# Side-chain replacements in a minibinder against 5-formyltetrahydrofolate cyclo-ligase

Burying a protein surface means covering its nonpolar side chains while finding new partners for the polar groups that lose their water. This site on 5-formyltetrahydrofolate cyclo-ligase, from unclassified Elusimicrobiota, poses both problems, mixing hydrophobic residues with exposed backbone and charges of either sign. All structures and binding effects here are computational predictions, not experimental measurements.

Target sequence: MRRLRNNVEPRMRRMKSLRIARLVQGLPVYLNAKTVMFYVTHDAEVETGQLMKHAMLDGKNVALPVTDKDSCSLSAARIRSLTGSLAKGAYGILEPRKECSIPVRASEIDLVIVPGIAFDGRGVRLGFGKGYYDRWLSRIPLRKRVALAYSFQVVPRLPKSAHDVPVGTIVTESEIIRATPIRKEQ

Starting binder, a 91-residue helical minibinder: MDLERELRSELFRKVDRYVREHGIRNDEDYEKLREFREAFVILFQNFIRELRRDNGGKLSPPKLRRQARDFLREFQKAFERYLEYLREESQ

Co-folded model of the target and the binder:
């Protein structure tokens, strides 16, 4: 278990992540999803482990991101189990092992669980790493993009960027925020 | 709280230095940077409030400083990437 030095107590983080997972499990987009793409929790992100376990026990396909540093791209792969299916990838983040996973096309994904540092009520997101994730995420319809966030990560307004791909729904330990669509401005 | 303000000021000095080294050249990008800083102030205040609540309202200055440093480090990384995005959009 990884934790940031003395930031959020691990028990509290786990409790909040469990509440978030319960709220996600009640969403129509989750209930109807056959294939769900998750992120593997890194540092202080909302923990996805319990939600992934629920999805697998519920018979859903669980997909995870795979990065290819040489082609500067990201793809999705379905895993068969949470144990033994992961190894560190090119960027030090856990990814599906090739021998234990099956490629998945973006069109086959019914729901993407999205991470971020901060979000606002319009669905604007401040992301983490390199732009590979945002480019991949842009291929997923807005209604299928559900962010997990602790309540403190929600702010009144974030600046928009052409590189940050928004989300349609934000789930915190205390509420479900359905983002107001951003008007079409190029 | 003086310590909270101190930590916030420390971050903004680092952010300001990074901006000087990498440059912002037009008013639109400068306005986006201002919005980013305003959002950060709120985000940091939210984080500190939640951290105190999770510890029963009893959070000593040394513990606050330690717990805030990792948060500030992650935010600094996000800010640097955001500035890179702004530079790419402006050529």
């Amino acid at each position: 278990m990884r934790r940031l030095r003395n930031n959020v107590e691990p028990r509290m983080r786990r409790m909040k992540s469990l509440r978030i997972a319960r709220l996600v499990q009640g969403l129509p987009v989750y209930l109807n999803a056959k294939t769900v793409m998750f992120y593997v929790t890194h540092d202080a992100e909302v923990e996805t482990g319990q939600l992934m376990k629920h999805a697998m026990l519920d018979g859903k396909n669980v997909a995870l991101p795979v990065t290819d540093k040489d082609s500067c791209s990201l793809s999705a792969a379905r895993i068969r189990s949470l144990t033994g299916s992961l190894a560190k990838g090119a960027y030090g983040i856990l990814e599906p092992r090739k021998e234990c996973s099956i490629p998945v096309r973006a069109s086959e994904i019914d729901l993407v669980i999205v991470p971020g540092i901060a979000f606002d009520g319009r669905g604007v997101r401040l992301g983490f790493g390199k732009g590979y994730y945002d480019r991949w995420l842009s291929r997923i319809p807005l209604r299928k993009r559900v962010a997990l966030a602790y309540s403190f990560q929600v702010v009144p307004r974030l600046p928009k960027s052409a590189h940050d791909v928004p989300v349609g729904t934000i789930v915190t330990e205390s509420e479900i925020i359905r983002a107001t669509p951003i008007r079409k401005e190029q | 709280m003086d310590l909270e303000r101190e930590l916030r000021s420390e971050l903004f000095r680092k952010v300001d230095r990074y901006v000087r080294e990498h440059g912002i050249r037009n008013d639109e990008d400068y306005e986006k940077l201002r919005e980013f800083r305003e959002a950060f102030v709120i985000l940091f205040q939210n984080f500190i409030r939640e951290l105190r609540r999770d510890n029963g309202g009893k959070l000593s200055p040394p513990k606050l400083r330690r717990q805030a440093r990792d948060f500030l480090r992650e935010f600094q990384k996000a800010f640097e990437r955001y500035l890179e995005y702004l530079r790419e959009e402006s050529q």

Each trial modifies the incumbent, the best design so far, and is compared with it. Replacements always refer to the binder.

## Trial 1: A39S + F47V + E74S

Predicted affinity falls sharply with A39S + F47V + E74S, and no reliable pose emerges. In the incumbent, Phe47 rests on target Asn7 and Phe152, while Ala39 grazes target Val155. Shrinking the ring and adding a hydroxyl beside a nonpolar patch may outweigh removing Glu74's repulsion with target Asp43.

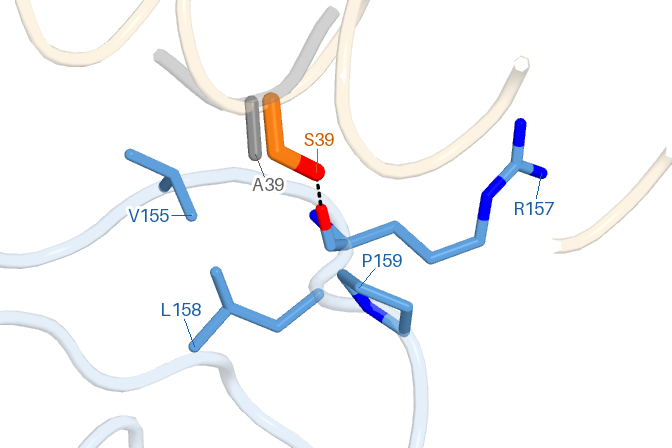
A39S near target Val155, Arg157 and Leu158, with the old side chain gray, the new one orange and target residues blue. Only one of the repeated predictions is pictured each time, with dashes for its possible hydrogen bonds; the text counts only contacts that most of the models share.

## Trial 2: L43F + N46L + E89D

L43F + N46L + E89D is computed to be highly unfavorable, leaving the binder's placement uncertain. The incumbent's Leu43 sits among target Ala118, Phe152, Gln153 and Val155, and its Asn46 hydrogen-bonds to the backbone of target Phe152 and Val154. Leucine cannot make those bonds, and phenylalanine may fit poorly. Aspartate also shortens the binder's reach toward target Ala162 and His163.

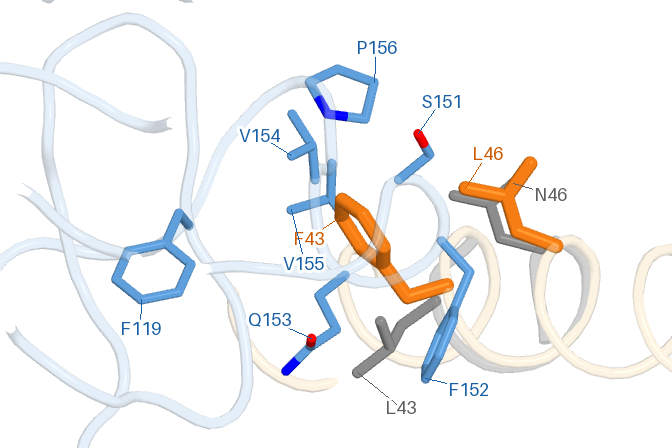
L43F + N46L laid onto the earlier pose, near target Phe152, Gln153, Val154 and Val155.

## Trial 3: F36M + K63E + Q67K

With F36M + K63E + Q67K, predicted binding is stronger, and the variant becomes the incumbent. Met36 preserves the ring's packing against target Leu126 and Pro159. Lys67 forms a salt bridge with target Glu9, which glutamine did not, and binder Leu51 now meets that residue too. Position 63 makes no lasting contact either way. The new charge pair is a plausible contributor, though not isolated.

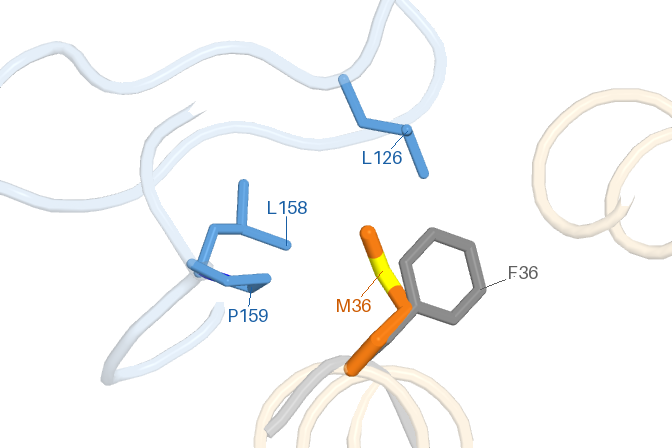
F36M beside target Leu126, Leu158 and Pro159.

## Trial 4: N46T + R66P

N46T + R66P makes predicted binding much weaker, with no dependable model of the complex. Threonine is polar but probably too short to reproduce Asn46's bonds to the target backbone. Arg66 only brushes target Met1, yet proline there could disrupt the binder's third helix.

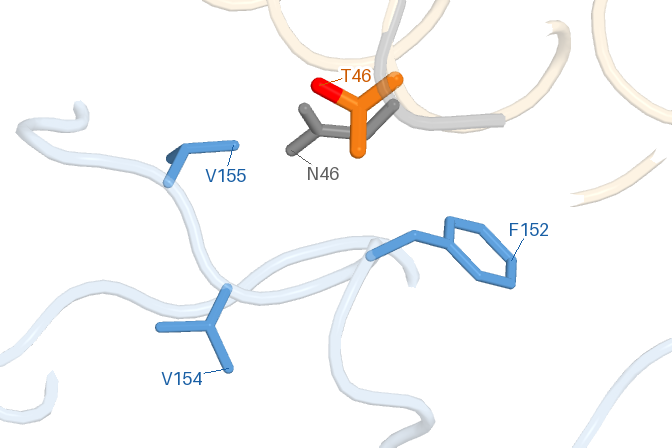
N46T beside target Phe152, Val154 and Val155.

## Trial 5: N55F + K58I + Y85R

Predicted affinity rises with N55F + K58I + Y85R, and all three are carried forward. Where asparagine hardly reached the target, Phe55 covers its Val8, Glu9 and Met12. Ile58, replacing an unengaged lysine, packs on target Val8 and hydrogen-bonds through its backbone to target Arg5. The pose shifts, binder Leu51 and Tyr82 lose contacts, and Arg85 gives up tyrosine's packing on target His163. Covering the target helix with nonpolar groups probably more than compensates.

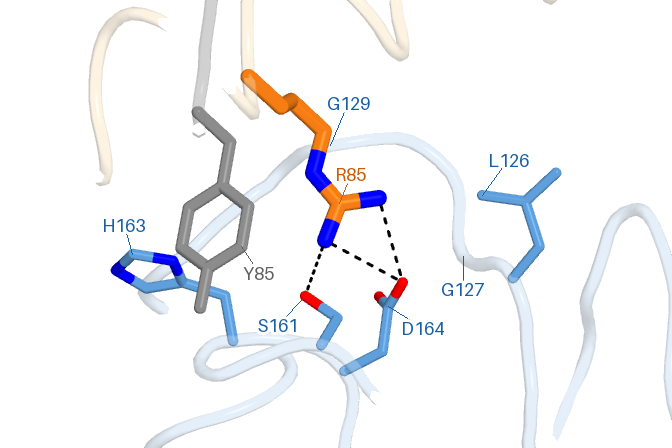
Y85R near target Gly129, His163 and Asp164, with the old binder laid onto the new pose.

## Trial 6: I42S + A78T

I42S + A78T is computed to be favorable and gives the next incumbent. Ser42 keeps isoleucine's contact with target Val155 but releases Pro156. Thr78 packs against target Ile117, which alanine scarcely reached. The larger side chain may fill a gap, although either replacement could be responsible.

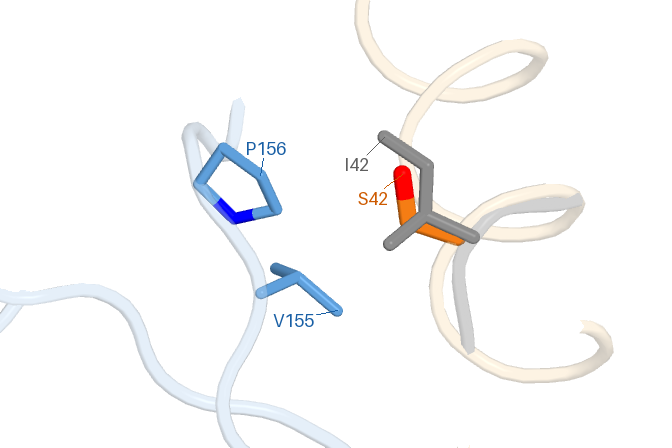
I42S beside target Val155 and Pro156.

## Trial 7: K32E + E50I + R85W

Predicted binding is far weaker for K32E + E50I + R85W. Glu32 adds a hydrogen bond to target Ser161, and Trp85 spreads over target Phe128, Ala162 and His163. However, the incumbent's Arg85 by now pairs with target Asp164, and tryptophan forfeits that salt bridge. Ile50 likewise loses glutamate's bridge to target Lys16 and its bond to the Phe152 backbone. The added packing seems a poor exchange for these polar partners.

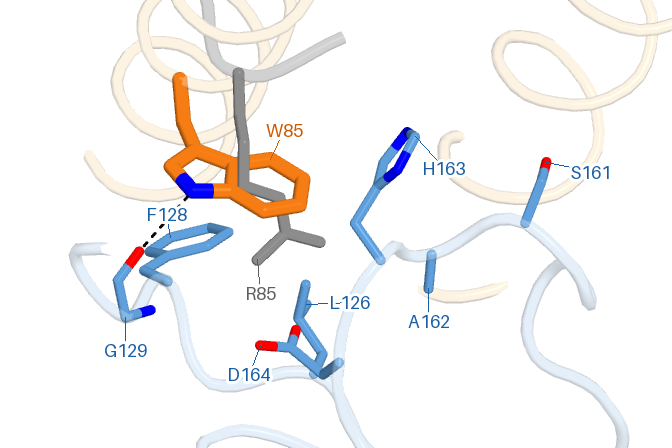
R85W among target Phe128, Gly129, His163 and Asp164.

## Trial 8: E35P + L43H + D54N

E35P + L43H + D54N brings a steep fall in predicted affinity, and no pose can be trusted. It removes the charges that pair Glu35 with target Arg157 and Asp54 with target Lys16. It also puts proline into a helix and a polar ring into Leu43's largely nonpolar niche. Any of these could contribute.

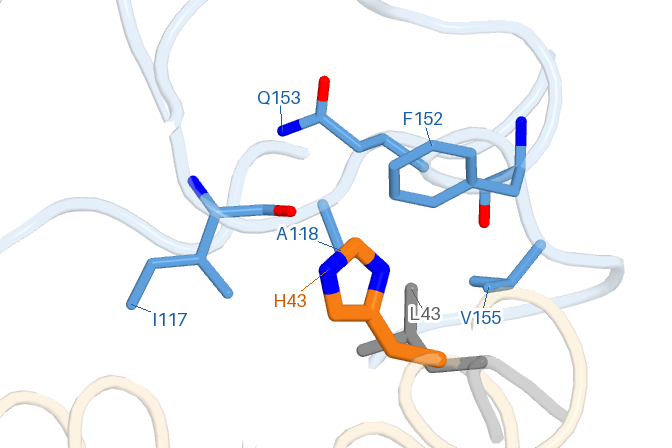
L43H among target Ala118, Phe152, Gln153 and Val155.

## Trial 9: N46I + D54E + F55M

For N46I + D54E + F55M, the computed effect is strongly unfavorable, and the binding geometry is unresolved. Glutamate retains the charge facing target Lys16, and methionine remains nonpolar beside target Val8 and Met12. Isoleucine, unable to replace Asn46's hydrogen bonds, is therefore the likeliest cause.

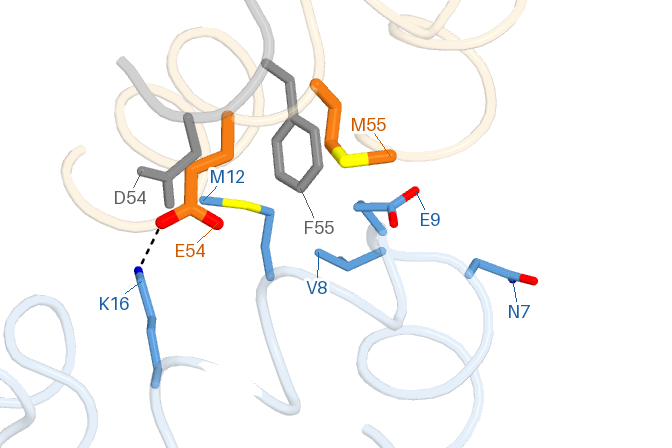
F55M + D54E near target Val8, Glu9, Met12 and Lys16.

## Trial 10: E35W + E63S + R81I

Predicted affinity falls greatly with E35W + E63S + R81I. Trp35 lies against target Arg157 and Pro159 but loses glutamate's salt bridge. Ser63 abandons the bridge that the incumbent's Glu63 now makes with target Arg5, while Ile81 gives up only a glancing contact with target Phe128. Leaving both target arginines unpaired may explain the decline.

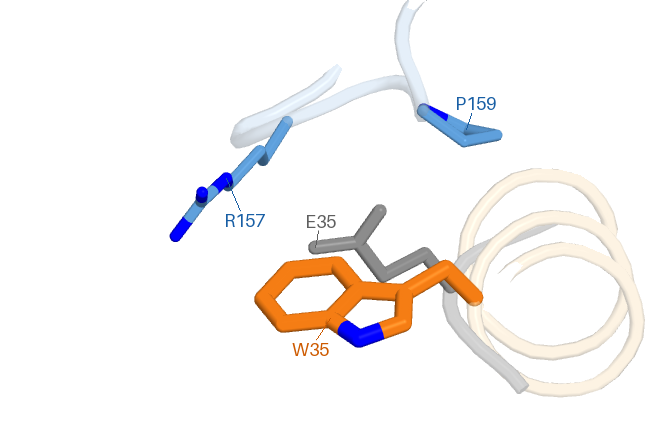
E35W beside target Arg157 and Pro159.

## Trial 11: K32Y + L43F + L59A

K32Y + L43F + L59A leaves predicted binding much weaker. Tyr32 extends from target Pro159 to Ser161, and Ala59 loses a marginal contact with target Arg5. Phe43 keeps leucine's neighbors, but the pose shifts, separating binder Glu50 from the target Phe152 backbone and binder Glu63 from target Arg5. The bulkier ring may be displacing the binder.

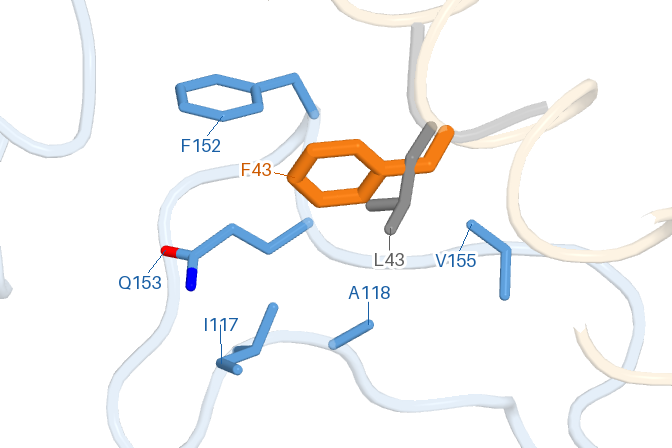
L43F among target Ala118, Phe152, Gln153 and Val155.

## Trial 12: A39E + L43A + F71D

The computed effect of A39E + L43A + F71D is severely unfavorable, and no credible complex results. Alanine would leave Leu43's niche underfilled, while Glu39 brings charge close to target Val155 and Leu158. Phe71 only skims target Glu9, so aspartate there could repel that residue or weaken the binder's own packing.

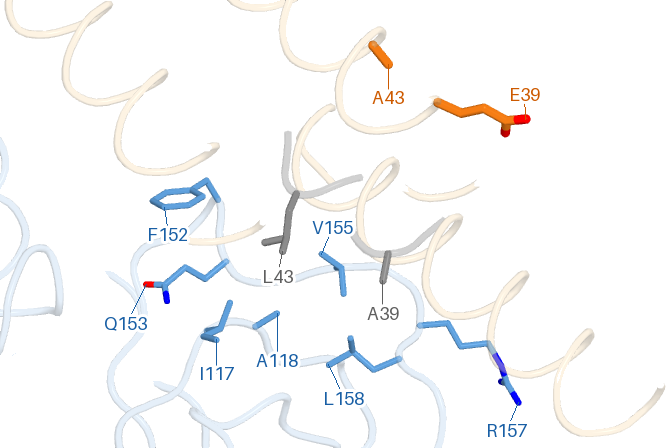
L43A + A39E laid onto the earlier pose, near target Ala118, Phe152, Val155 and Leu158.

## Trial 13: M36Y + E50K + F55L

With M36Y + E50K + F55L, predicted affinity falls a long way. Lys50 pairs with target Glu173, which glutamate repelled, but now confronts target Lys16 and loses the bond to the Phe152 backbone. Tyr36 lets go of target Leu158, which Met36 has come to touch, and Leu55 retains only target Val8. Reduced packing and the reversed charge may both matter.

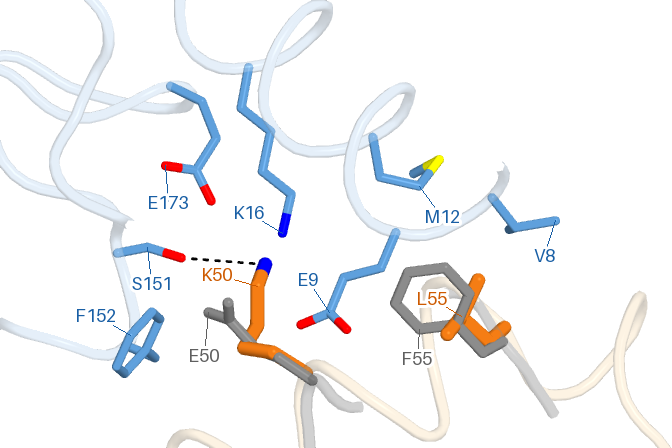
E50K + F55L near target Val8, Met12, Lys16, Phe152 and Glu173.

## Trial 14: K32N + E63H + R81A

K32N + E63H + R81A is computed to be very unfavorable. Asn32 loosens lysine's contact with target Pro159, His63 disengages from target Arg5, and Ala81 no longer grazes target Phe128. The pose moves, bringing binder Glu10 and Lys14 into contact but pulling binder Met36 off target Leu126 and Leu158. These peripheral changes appear to disturb central packing.

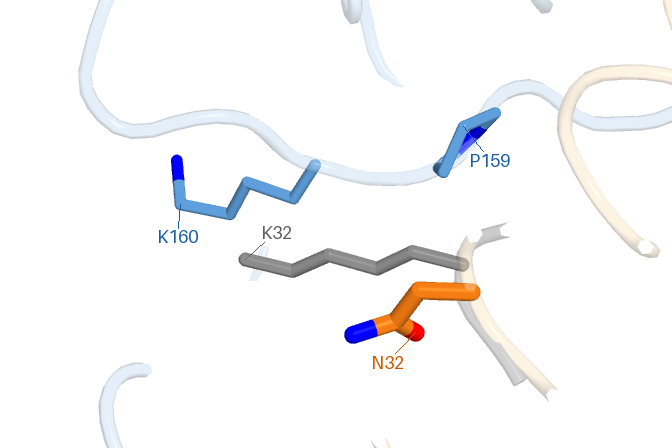
K32N beside target Pro159 and Lys160.

## Trial 15: F75Y + K77D

Predicted binding is essentially unchanged by F75Y + K77D, so the incumbent stays. Tyr75 reaches target Ile117, unlike phenylalanine, without apparent benefit. Position 77 remains clear of the target, consistent with its tolerating a charge reversal.

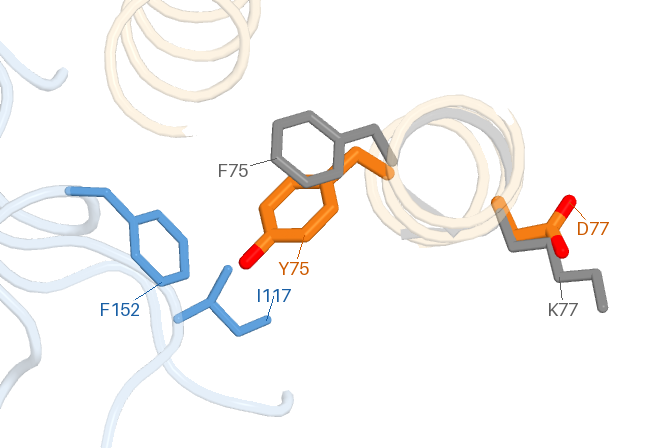
F75Y + K77D with target Ile117 and Phe152.

## Trial 16: F55Y + I58T + K67M

F55Y + I58T + K67M holds predicted affinity about level and is not adopted. Tyr55 keeps the ring's packing and adds a hydrogen bond to the target Glu9 backbone. Thr58 loses isoleucine's contacts, Met67 cannot form the salt bridge to target Glu9, and binder Glu63 loses its bridge to target Arg5. Either tyrosine compensates, or these outer contacts matter less than earlier trials suggest.

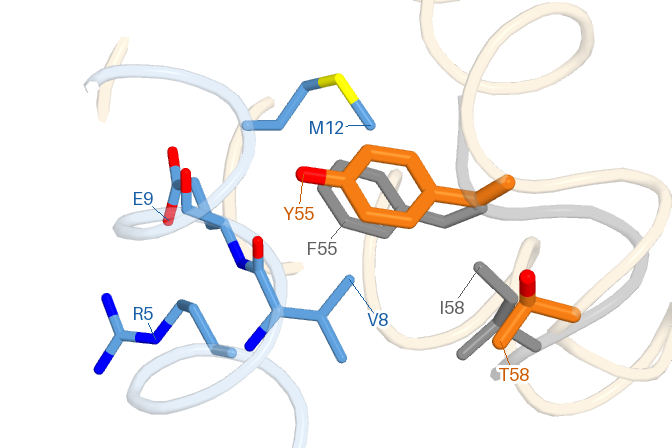
F55Y + I58T near target Arg5, Val8, Glu9 and Met12.

## What the target wants from a binder

The best design comes from trial 6 and carries F36M + I42S + N55F + K58I + K63E + Q67K + A78T + Y85R. Its interface is confidently modelled, and its predicted binding is far stronger than at the start.

Final binder: MDLERELRSELFRKVDRYVREHGIRNDEDYEKLREMREAFVSLFQNFIRELRRDFGGILSPPELRRKARDFLREFQKTFERYLERLREESQ

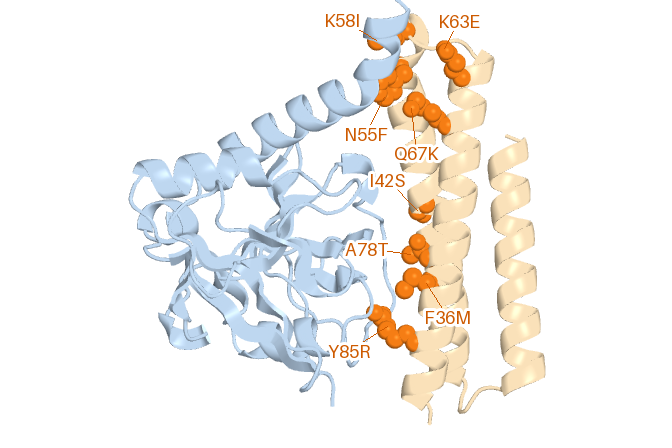
The final complex, with the target pale blue, the binder pale orange and side chains that differ from the start as orange spheres.

Because replacements come in groups, each preference is an inference. At the center, the predictions favor binder Leu43 in the niche beside target Phe152 and Val155, and binder Asn46 bonded to the neighboring backbone. Every variant altering either fares much worse. They also favor nonpolar cover nearby: binder Phe47 on target Phe152, flexible Met36 on target Leu126, Leu158 and Pro159, and an aromatic ring at binder position 55 over target Val8 and Met12. Small polar side chains suit binder positions 42 and 78.

Around this core, the predictions favor complementary charges: binder Glu35 for target Arg157, binder Glu50 and Asp54 for target Lys16, and binder Arg85 for target Asp164. The pairs made by binder Glu63 and Lys67 look more negotiable. They disfavor proline within the helices, changes of size or polarity at binder position 43, loss of the amide at position 46, and trading salt bridges for bulk.